Mutating a minibinder against a bacterial AMP-binding protein

The target is a bacterial AMP-binding protein, or possibly one domain of it, with this sequence: MSDEERTQIMDVFNATAVRFPHDAGIHELFEEQTERSPDQTAVVFGNQSLTYRELNERSNSLARILQVQGVGPDKLVGLMVQRSVEMIVGLLAVLKAGGAYVPIDPEFPSSRIEYMMEDSKAAVLLTSRDLAEEHPCHANAIFLEDAALYQGESSNLQAIAGPDHLAYVIYTSGSTGNPKGVMLQHRSVLNFSLNQGCKSTLSNRGERPILEIT

The starting design is a 91-residue minibinder: MKIRLHVSGINEEILREFREIVKYMQEIAKNSEEPTEEQLEKLNEMEERFLKKASETDDYVLFQLALLVLMMELPLTISDKKSIEVELIDR

Computed backbone of the complex, before any changes:
């Protein structure tokens, strides 16, 4: 398949996206779920859990901090954390700020982590103090365990990222030996605006969606 | 990583498609190699098709969140210490 044919196929695939009134992103759909079921448990990790309200409010507070740090459309944020409820708060906060997250494996050598941060031009690194001490880098670090991150303004934000803006970047092996960032747009996540089926039915059956992480 | 999703009487076709996405992610993770651009493009296509169908269910937000978590984890599974397991619980 030639590059022109591949590009043409990709453009046609994206062009079949259904037009929606507000191009709702996952963060907006999450906010609607929160309004319907605020006290329902949304995520569980070990003995920790967060309701939809708690997850929404924490991610909103963190998103505002990220915006103050310059995060917005097509700005990248490194996300280097152990599995936790804070990981989910972090990824939602990046998306709510309008930015895109870059997953970073803390088990990579420090030189590879530094390369990824430099190559992505990520302005901010969401991490923990222990991991930042293990992997020093030049990015502005924010430590997800800090309670102060979650005590500020927590109301829903205005959407500022559109469907053509990045949602996340995943690094792959490059043919030249250096990792290569593959860019994935909000369109991959946003093409699902609200419709009748999505809005209408919280049933009595299995009404406790729980995402458990181990 | 293991994730457990509590779903609400979901159509088996939708559950099958979600399991196909997870199976493909597990195939990528099995070789402890970084996902290729071609593999990520295929995942994106599978996820977009799935989410269009899932948008009509009560578990749409749950599925979106699960896929974001799995995509966060996928590049982290290239170490030999990590795997992806998904359990669907229909209540």
């Amino acid at each position: 398949m030639s590059d022109e044919e591949r590009t043409q196929i990709m453009d046609v695939f994206n062009a079949t996206a259904v037009r929606f009134p507000h191009d709702a992103g996952i963060h907006e759909l999450f906010e609607e779920q929160t309004e319907r079921s605020p006290d329902q448990t949304a995520v569980v990790f070990g003995n920790q859990s967060l309701t939809y309200r708690e997850l929404n409010e924490r991610s909103n507070s963190l998103a505002r901090i990220l915006q103050v740090q310059g995060v917005g459309p097509d700005k990248l944020v490194g996300l280097m954390v152990q599995r936790s409820v804070e990981m989910i708060v972090g990824l939602l906060a990046v998306l709510k700020a309008g930015g895109a997250y870059v997953p970073i494996d803390p088990e990579f050598p420090s030189s590879r982590i530094e390369y990824m941060m430099e190559d992505s031009k990520a302005a901010v690194l969401l991490t923990s103090r222990d991991l930042a001490e293990e992997h020093p880098c030049h990015a502005n670090a924010i430590f997800l365990e800090d309670a102060a991150l979650y005590q500020g303004e927590s109301s829903n934000l205005q959407a500022i990222a559109g469907p053509d803006h990045l949602a996340y970047v995943i690094y792959t092996s490059g043919s030249t030996g250096n990792p290569k960032g593959v860019m994935l747009q909000h369109r991959s996540v946003l093409n699902f605006s609200l419709n009748q089926g999505c809005k209408s039915t919280l049933s009595n059956r299995g009404e406790r969606p729980i995402l458990e992480i181990t | 990583m293991k994730i457990r999703l509590h779903v609400s009487g979901i159509n088996e076709e939708i559950l099958r498609e979600f399991r196909e996405i997870v199976k493909y992610m597990q195939e990528i993770a099995k070789n402890s190699e970084e996902p290729t651009e071609e593999q990520l493009e295929k995942l994106n296509e599978m996820e977009e098709r799935f989410l269009k169908k899932a948008s009509e269910t009560d578990d749409y937000v749950l599925f979106q969140l699960a896929l974001l978590v799995l995509m966060m984890e996928l590049p982290l599974t290239i170490s030999d210490k990590k795997s992806i397991e998904v359990e669907l619980i229909d209540r």

All structures and outcomes below are computed predictions, and none has been checked by experiment.

Step 1. V to A at position 61, in the binder's third helix, is predicted to be harmless but no help. The valine rests against L29, F30 and Q33 of the target, while the shorter alanine reaches only Q33. Farther along, binder S79 gains a hydrogen bond to target D105, and binder I78 leaves target F108. The valine's hydrophobic contacts seem to count for little here, and the starting design stays.

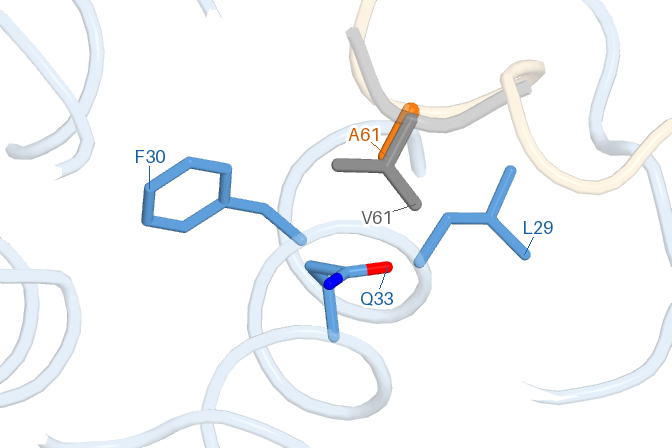
V to A at position 61 beside target L29, F30 and Q33, with the old side chain in gray, the new one in orange and target residues in blue. In every panel, a dashed line is a polar contact in that particular model; the discussion ignores those that don't recur across predictions.

Step 2. The calculation favors D to R at position 80, at the end of the third helix. The aspartate has no lasting contact, whereas arginine lies against target D105 and E107 and forms salt bridges with them. Bringing a positive charge to this acidic loop probably outweighs the nearness of the target's own R83. Binder S79 also engages target D105 and F108. This becomes the best design so far, and R80 is carried forward.

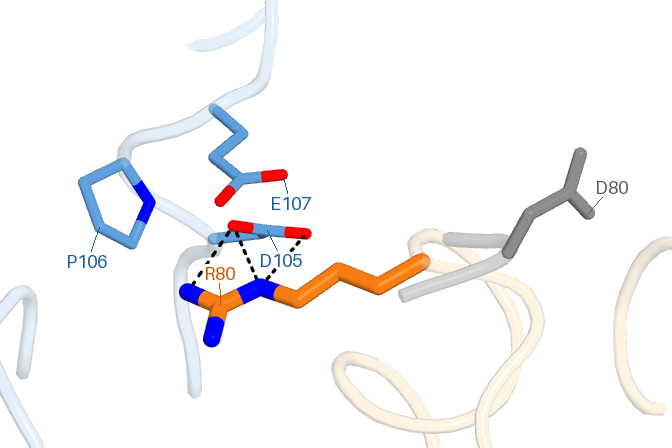
D to R at position 80, with target D105, P106 and E107.

Step 3. L to R at position 40, in the second helix, is predicted to be harmful. Leucine sits on the target's strand residues I170 and V182, and arginine gives these up for T172. Binder I3 also loses its hold on target L211 and I213. A charged side chain is likely a poor replacement on this small hydrophobic patch, and L40 stays.

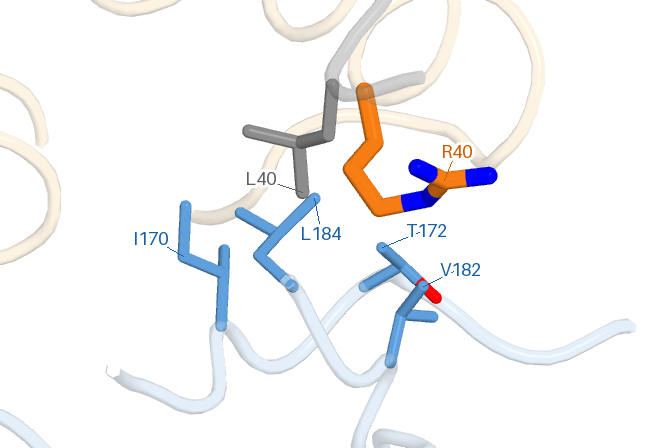
L to R at position 40, with target I170, T172, V182 and L184.

Step 4. L to I at position 5, in the binder's first strand, is disfavored by the calculation. Leucine fits against target L211, but isoleucine only grazes I210 and L211, and binder I3 loses target I213. The isomers are similarly hydrophobic, so shape is the likely cause: isoleucine branches next to the backbone and places its bulk differently. The mutation is dropped.

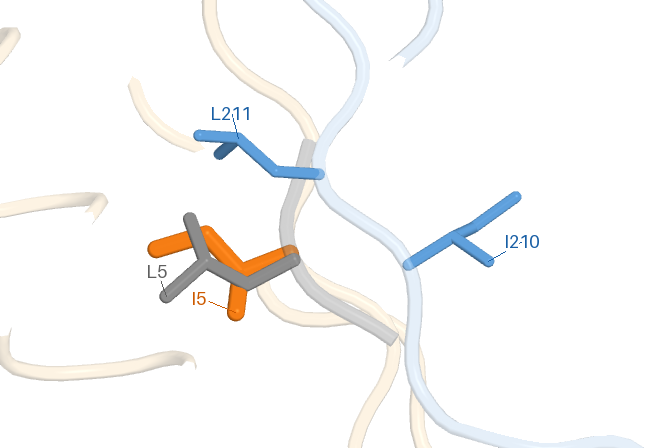
L to I at position 5, with target I210 and L211.

Step 5. E to D at position 56, in the second helix, leaves the prediction essentially unchanged. Neither residue makes a persistent contact with the target, so shortening the side chain while keeping its charge has little to disturb. The best design so far keeps E56.

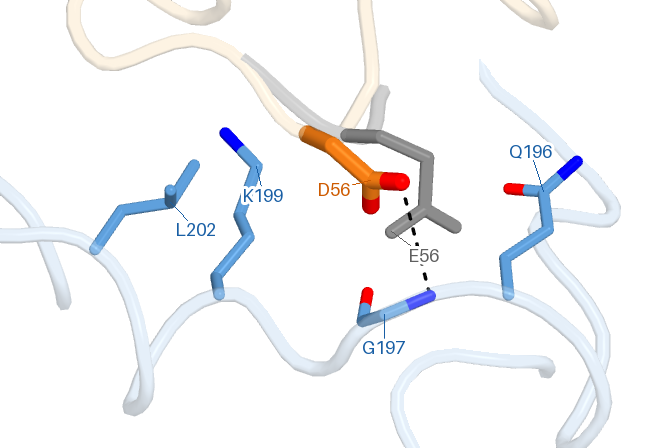
E to D at position 56, with target Q196, G197, K199 and L202.

Step 6. Three mutations in the third helix, L to E at position 68, M to Q at position 72 and R to V at position 80, are together predicted to be very harmful. The variant has no reliable placement on the target, so only the old contacts can be read. Binder L68 touches target I26, L91 and L95, binder M72 nestles among target L79, M87, Y101 and P103, and binder R80 pairs with the acidic loop. The set makes two hydrophobic side chains polar and removes a useful charge, but this step cannot assign the blame. The variant is discarded.

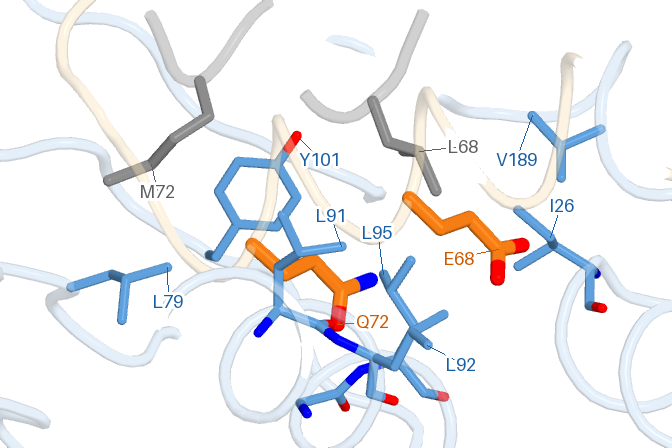
M to Q at position 72 and L to E at position 68, laid onto the earlier design's pose, with target residues including I26, L79, L91, L95 and Y101.

Step 7. The calculation strongly disfavors P to H at position 75, in the third helix. Proline fits against target P103 and I170, while histidine merely brushes target R83. The whole binder shifts, and its I3 and L5 come away from target L211. The larger, more polar ring probably cannot fit where proline sits, which would explain why the damage spreads to the first strand. P75 stays.

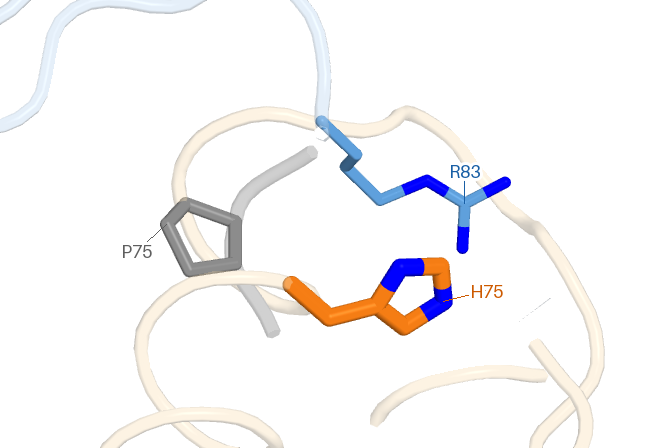
P to H at position 75, with the old binder laid onto the new pose and target R83 drawn.

Step 8. S to D at position 55, in the second helix, is predicted to be harmful. Serine has no regular partner on the target, and aspartate only skims target F192 and S193, while binder P75 loses target P103. An unpaired charge beside an aromatic ring may be costly, though such faint contacts do not settle the cause. The mutation is not kept.

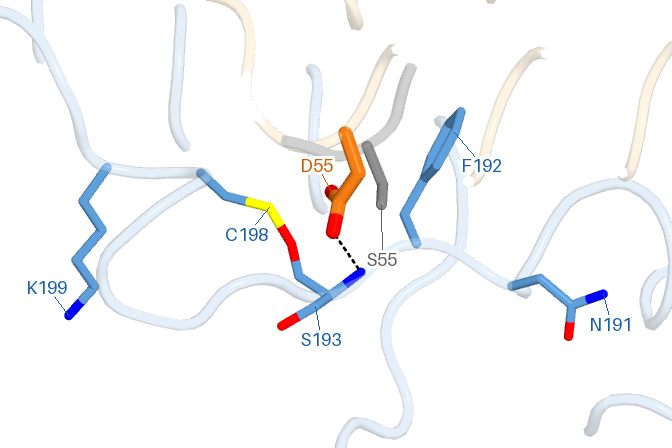
S to D at position 55, with target N191, F192, S193, C198 and K199.

Step 9. R to M at position 80 is disfavored by the calculation. Methionine still lies along target D105 and E107 but cannot form salt bridges, and binder L65 and V69 lose some hydrophobic packing. Since a long neutral side chain falls short, the benefit in step 2 probably owes more to charge than to reach. R80 remains.

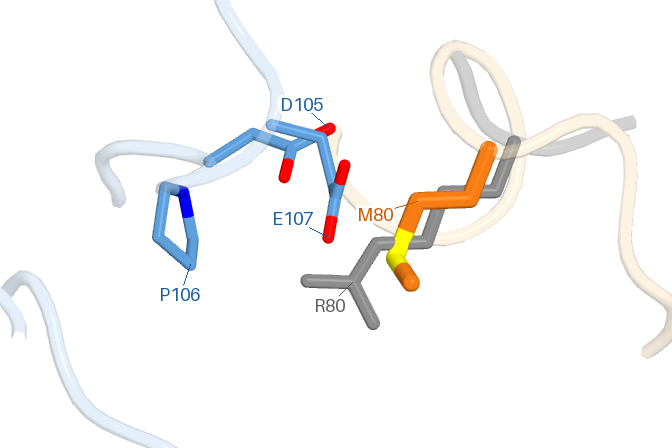
R to M at position 80, with target D105, P106 and E107.

Step 10. Combining I to L at position 3, H to Y at position 6 and R to N at position 80 is predicted to be harmless, with no gain. In the first strand, L3 keeps the contacts with target L211 and I213, and Y6 keeps both the backbone pairing with target I210 and a hydrogen bond to target E212. Binder N80 hardly reaches the acidic loop. The strand mutations may offset the lost salt bridges, or asparagine may be better tolerated than methionine; the contacts do not say which. The best design so far is unchanged.

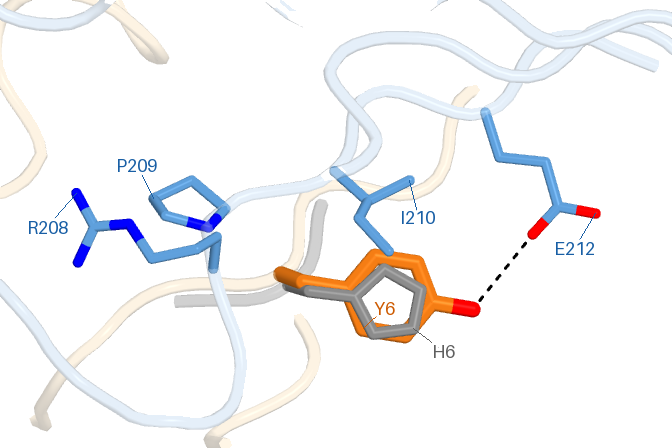
H to Y at position 6, with target R208, P209, I210 and E212.

Step 11. L to E at position 68, this time alone, is predicted to be helpful. Glutamate loses target I26 but keeps the packing with L91 and L95 and the backbone hydrogen bond to Y101, and its side chain adds a hydrogen bond to that tyrosine. Binder N44 also gains hydrogen bonds to target Y168 and the backbone of Q185. This largely hydrophobic site probably accepts glutamate because its methylenes can pack while its carboxylate finds a partner. The collapse in step 6 therefore likely comes from the other mutations or from the combination. E68 is carried forward with R80.

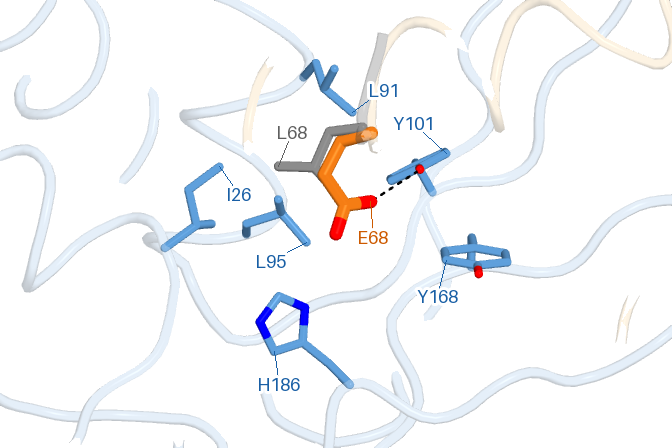
L to E at position 68, with target I26, L91, L95, Y101, Y168 and H186.

Step 12. E to D at position 37, E to K at position 47 and L to W at position 65 are, as a set, strongly disfavored by the calculation. In the second helix, D37 lacks the salt bridge that E37 makes with target K180, and K47 forms a hydrogen bond to target Y168. In the third, W65 trades target I88 and L211 for I26, F30, L91 and L92. The binder moves, and its first strand loses packing on target I210 and L211. The bulky tryptophan may be pushing it out of place, although no variant isolates that mutation. None is kept.

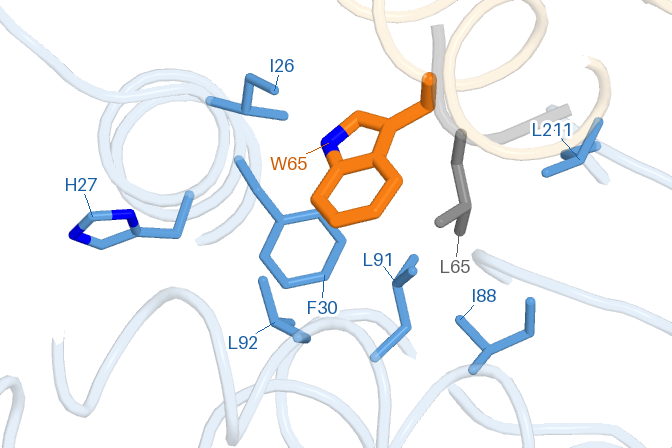
L to W at position 65, with target residues including I26, F30, I88, L91, L92 and L211.

Step 13. E to N at position 56 is predicted to be harmful. Glutamate has no settled contact, and asparagine comes only fleetingly near target G197. Elsewhere, binder N44 loses its hydrogen bonds to target Y168 and Q185, and binder E48 leaves target R187. Aspartate is tolerated in step 5, so the negative charge may matter, but the local contacts do not show why. E56 stays.

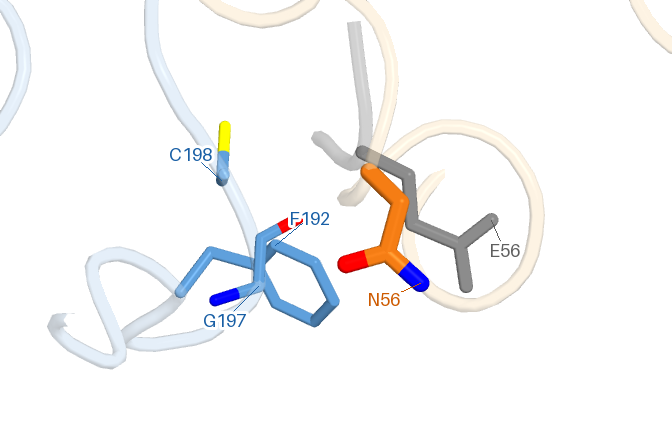
E to N at position 56, with target F192, G197 and C198.

Step 14. The calculation disfavors N to H at position 44, in the second helix. Asparagine rests on target L184 and forms hydrogen bonds with Y168, R187 and the Q185 backbone. Histidine keeps most of this and adds packing, but loses the hydrogen bond to R187, while binder L40 and L62 each give up some packing. The compact amide seems to suit this polar network better than a ring, and N44 is retained.

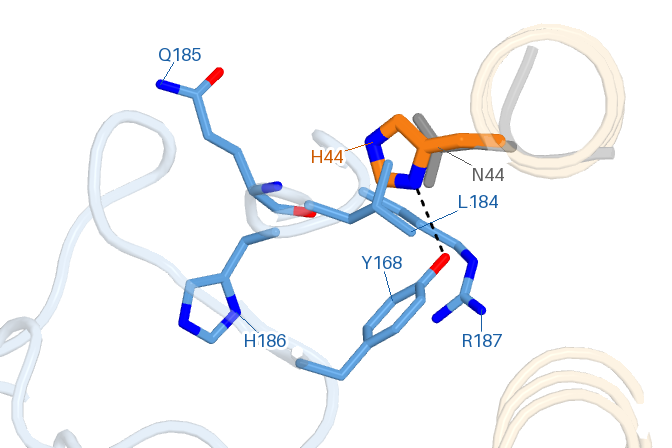
N to H at position 44, with target Y168, L184, Q185, H186 and R187.

Step 15. M to I at position 1, P to Q at position 35 and E to Y at position 37 are jointly predicted to be very harmful. At the start of the first strand, I1 still touches target R83, and in the loop before the second helix, Q35 gains packing on target I170 and T172. Binder Y37 has no salt bridge to target K180 and scarcely meets V182. Step 12 also replaces E37 and fares badly, which is suggestive, but other mutations are present both times. The set is dropped.

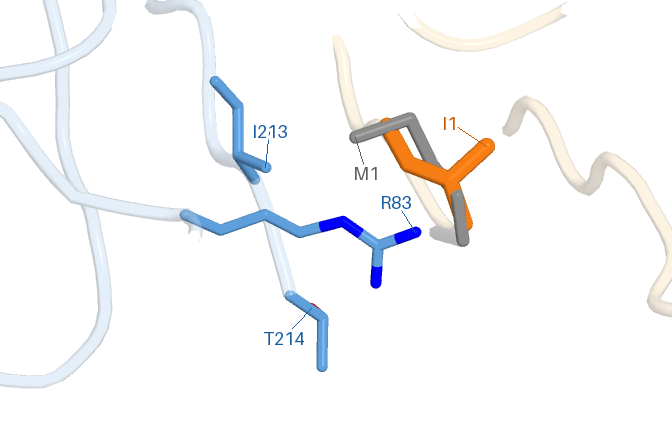
M to I at position 1, with target R83, I213 and T214.

Step 16. S to A at position 55, L to M at position 62 and K to E at position 82 are together favored by the calculation. Binder A55 makes only glancing contact with target N14. In the third helix, M62 keeps target A42, Y52 and P209 and exchanges I210 for L211. In the following loop, E82 forms a salt bridge with target R83, where lysine has no stable contact. Binder D59 also gains a salt bridge to target R36. The charge reversal is an appealing explanation, but the credit belongs to the group, and all three are carried forward.

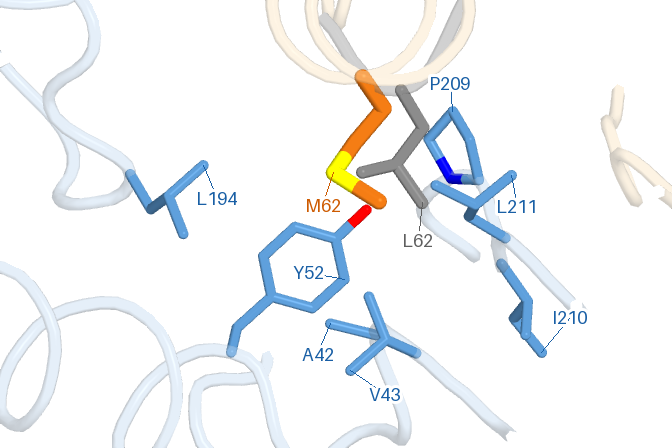
L to M at position 62, with target residues including A42, Y52, P209, I210 and L211.

Step 17. D to N at position 58, in the loop before the third helix, is predicted to be harmful. Both side chains sit at the fringe of the interface near target R36. With asparagine, binder D59 loses its packing on target R208, binder V61 shifts from target L194 toward L29 and F30, and binder N44 loses its bond to the target's Q185 backbone. A negative charge may help position this loop near the target's arginines, though the direct contacts are too faint to show it. D58 stays.

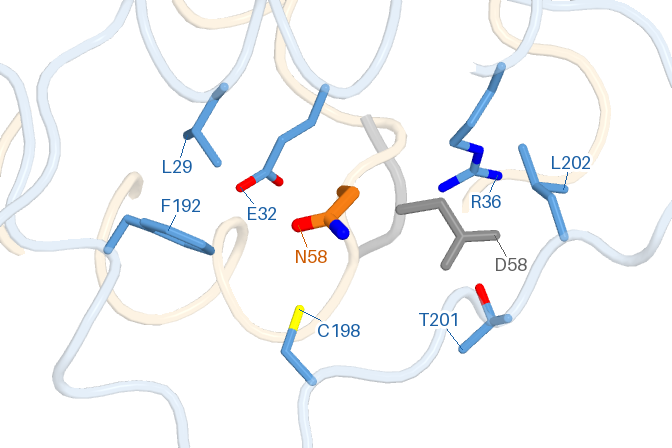
D to N at position 58, with target residues including L29, E32, R36 and T201.

The best design overall comes from step 16, and the calculation strongly favors it over the start. It carries A55, M62, E68, R80 and E82, and its sequence is: MKIRLHVSGINEEILREFREIVKYMQEIAKNSEEPTEEQLEKLNEMEERFLKKAAETDDYVMFQLALEVLMMELPLTISRKESIEVELIDR

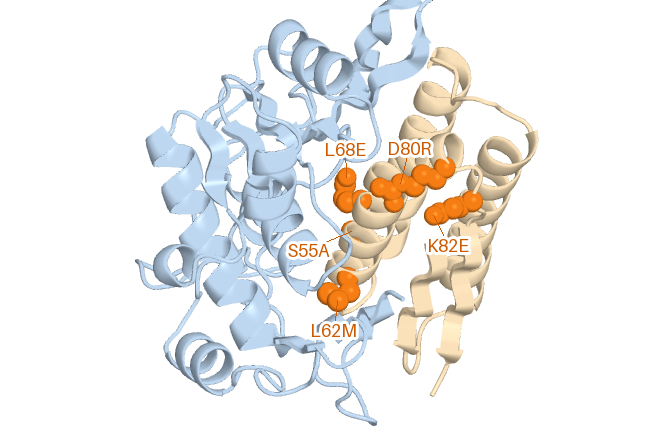
The whole final complex, with the target in pale blue, the binder in pale orange and the side chains that differ from the start as orange spheres.

Against this target, the predictions favor a binder whose first strand pairs, through the backbones of positions 2, 4 and 6, with target T214, E212 and I210. Hydrophobic side chains at positions 3 and 5 cover target L211, with leucine preferred to isoleucine at 5. The third helix supplies the central packing through M62, L65, M72 and a compact P75. At position 68, glutamate is preferred to leucine, apparently because it can both pack and bond to target Y101. On the second helix, the favored residues are a hydrophobic L40 over target I170 and V182, and a small amide at 44 among target Y168, Q185 and R187.

Around the edge, the predictions favor complementary charges, most clearly arginine at 80 beside target D105 and E107. Acidic residues at binder positions 56 and 58 are preferred to asparagine, while the case for glutamate at 37 and 82 rests on grouped mutations. The changes to avoid are arginine at 40, aspartate at 55, histidine at 44 or 75 and, less certainly, a bulky ring at 65 or a polar replacement for M72.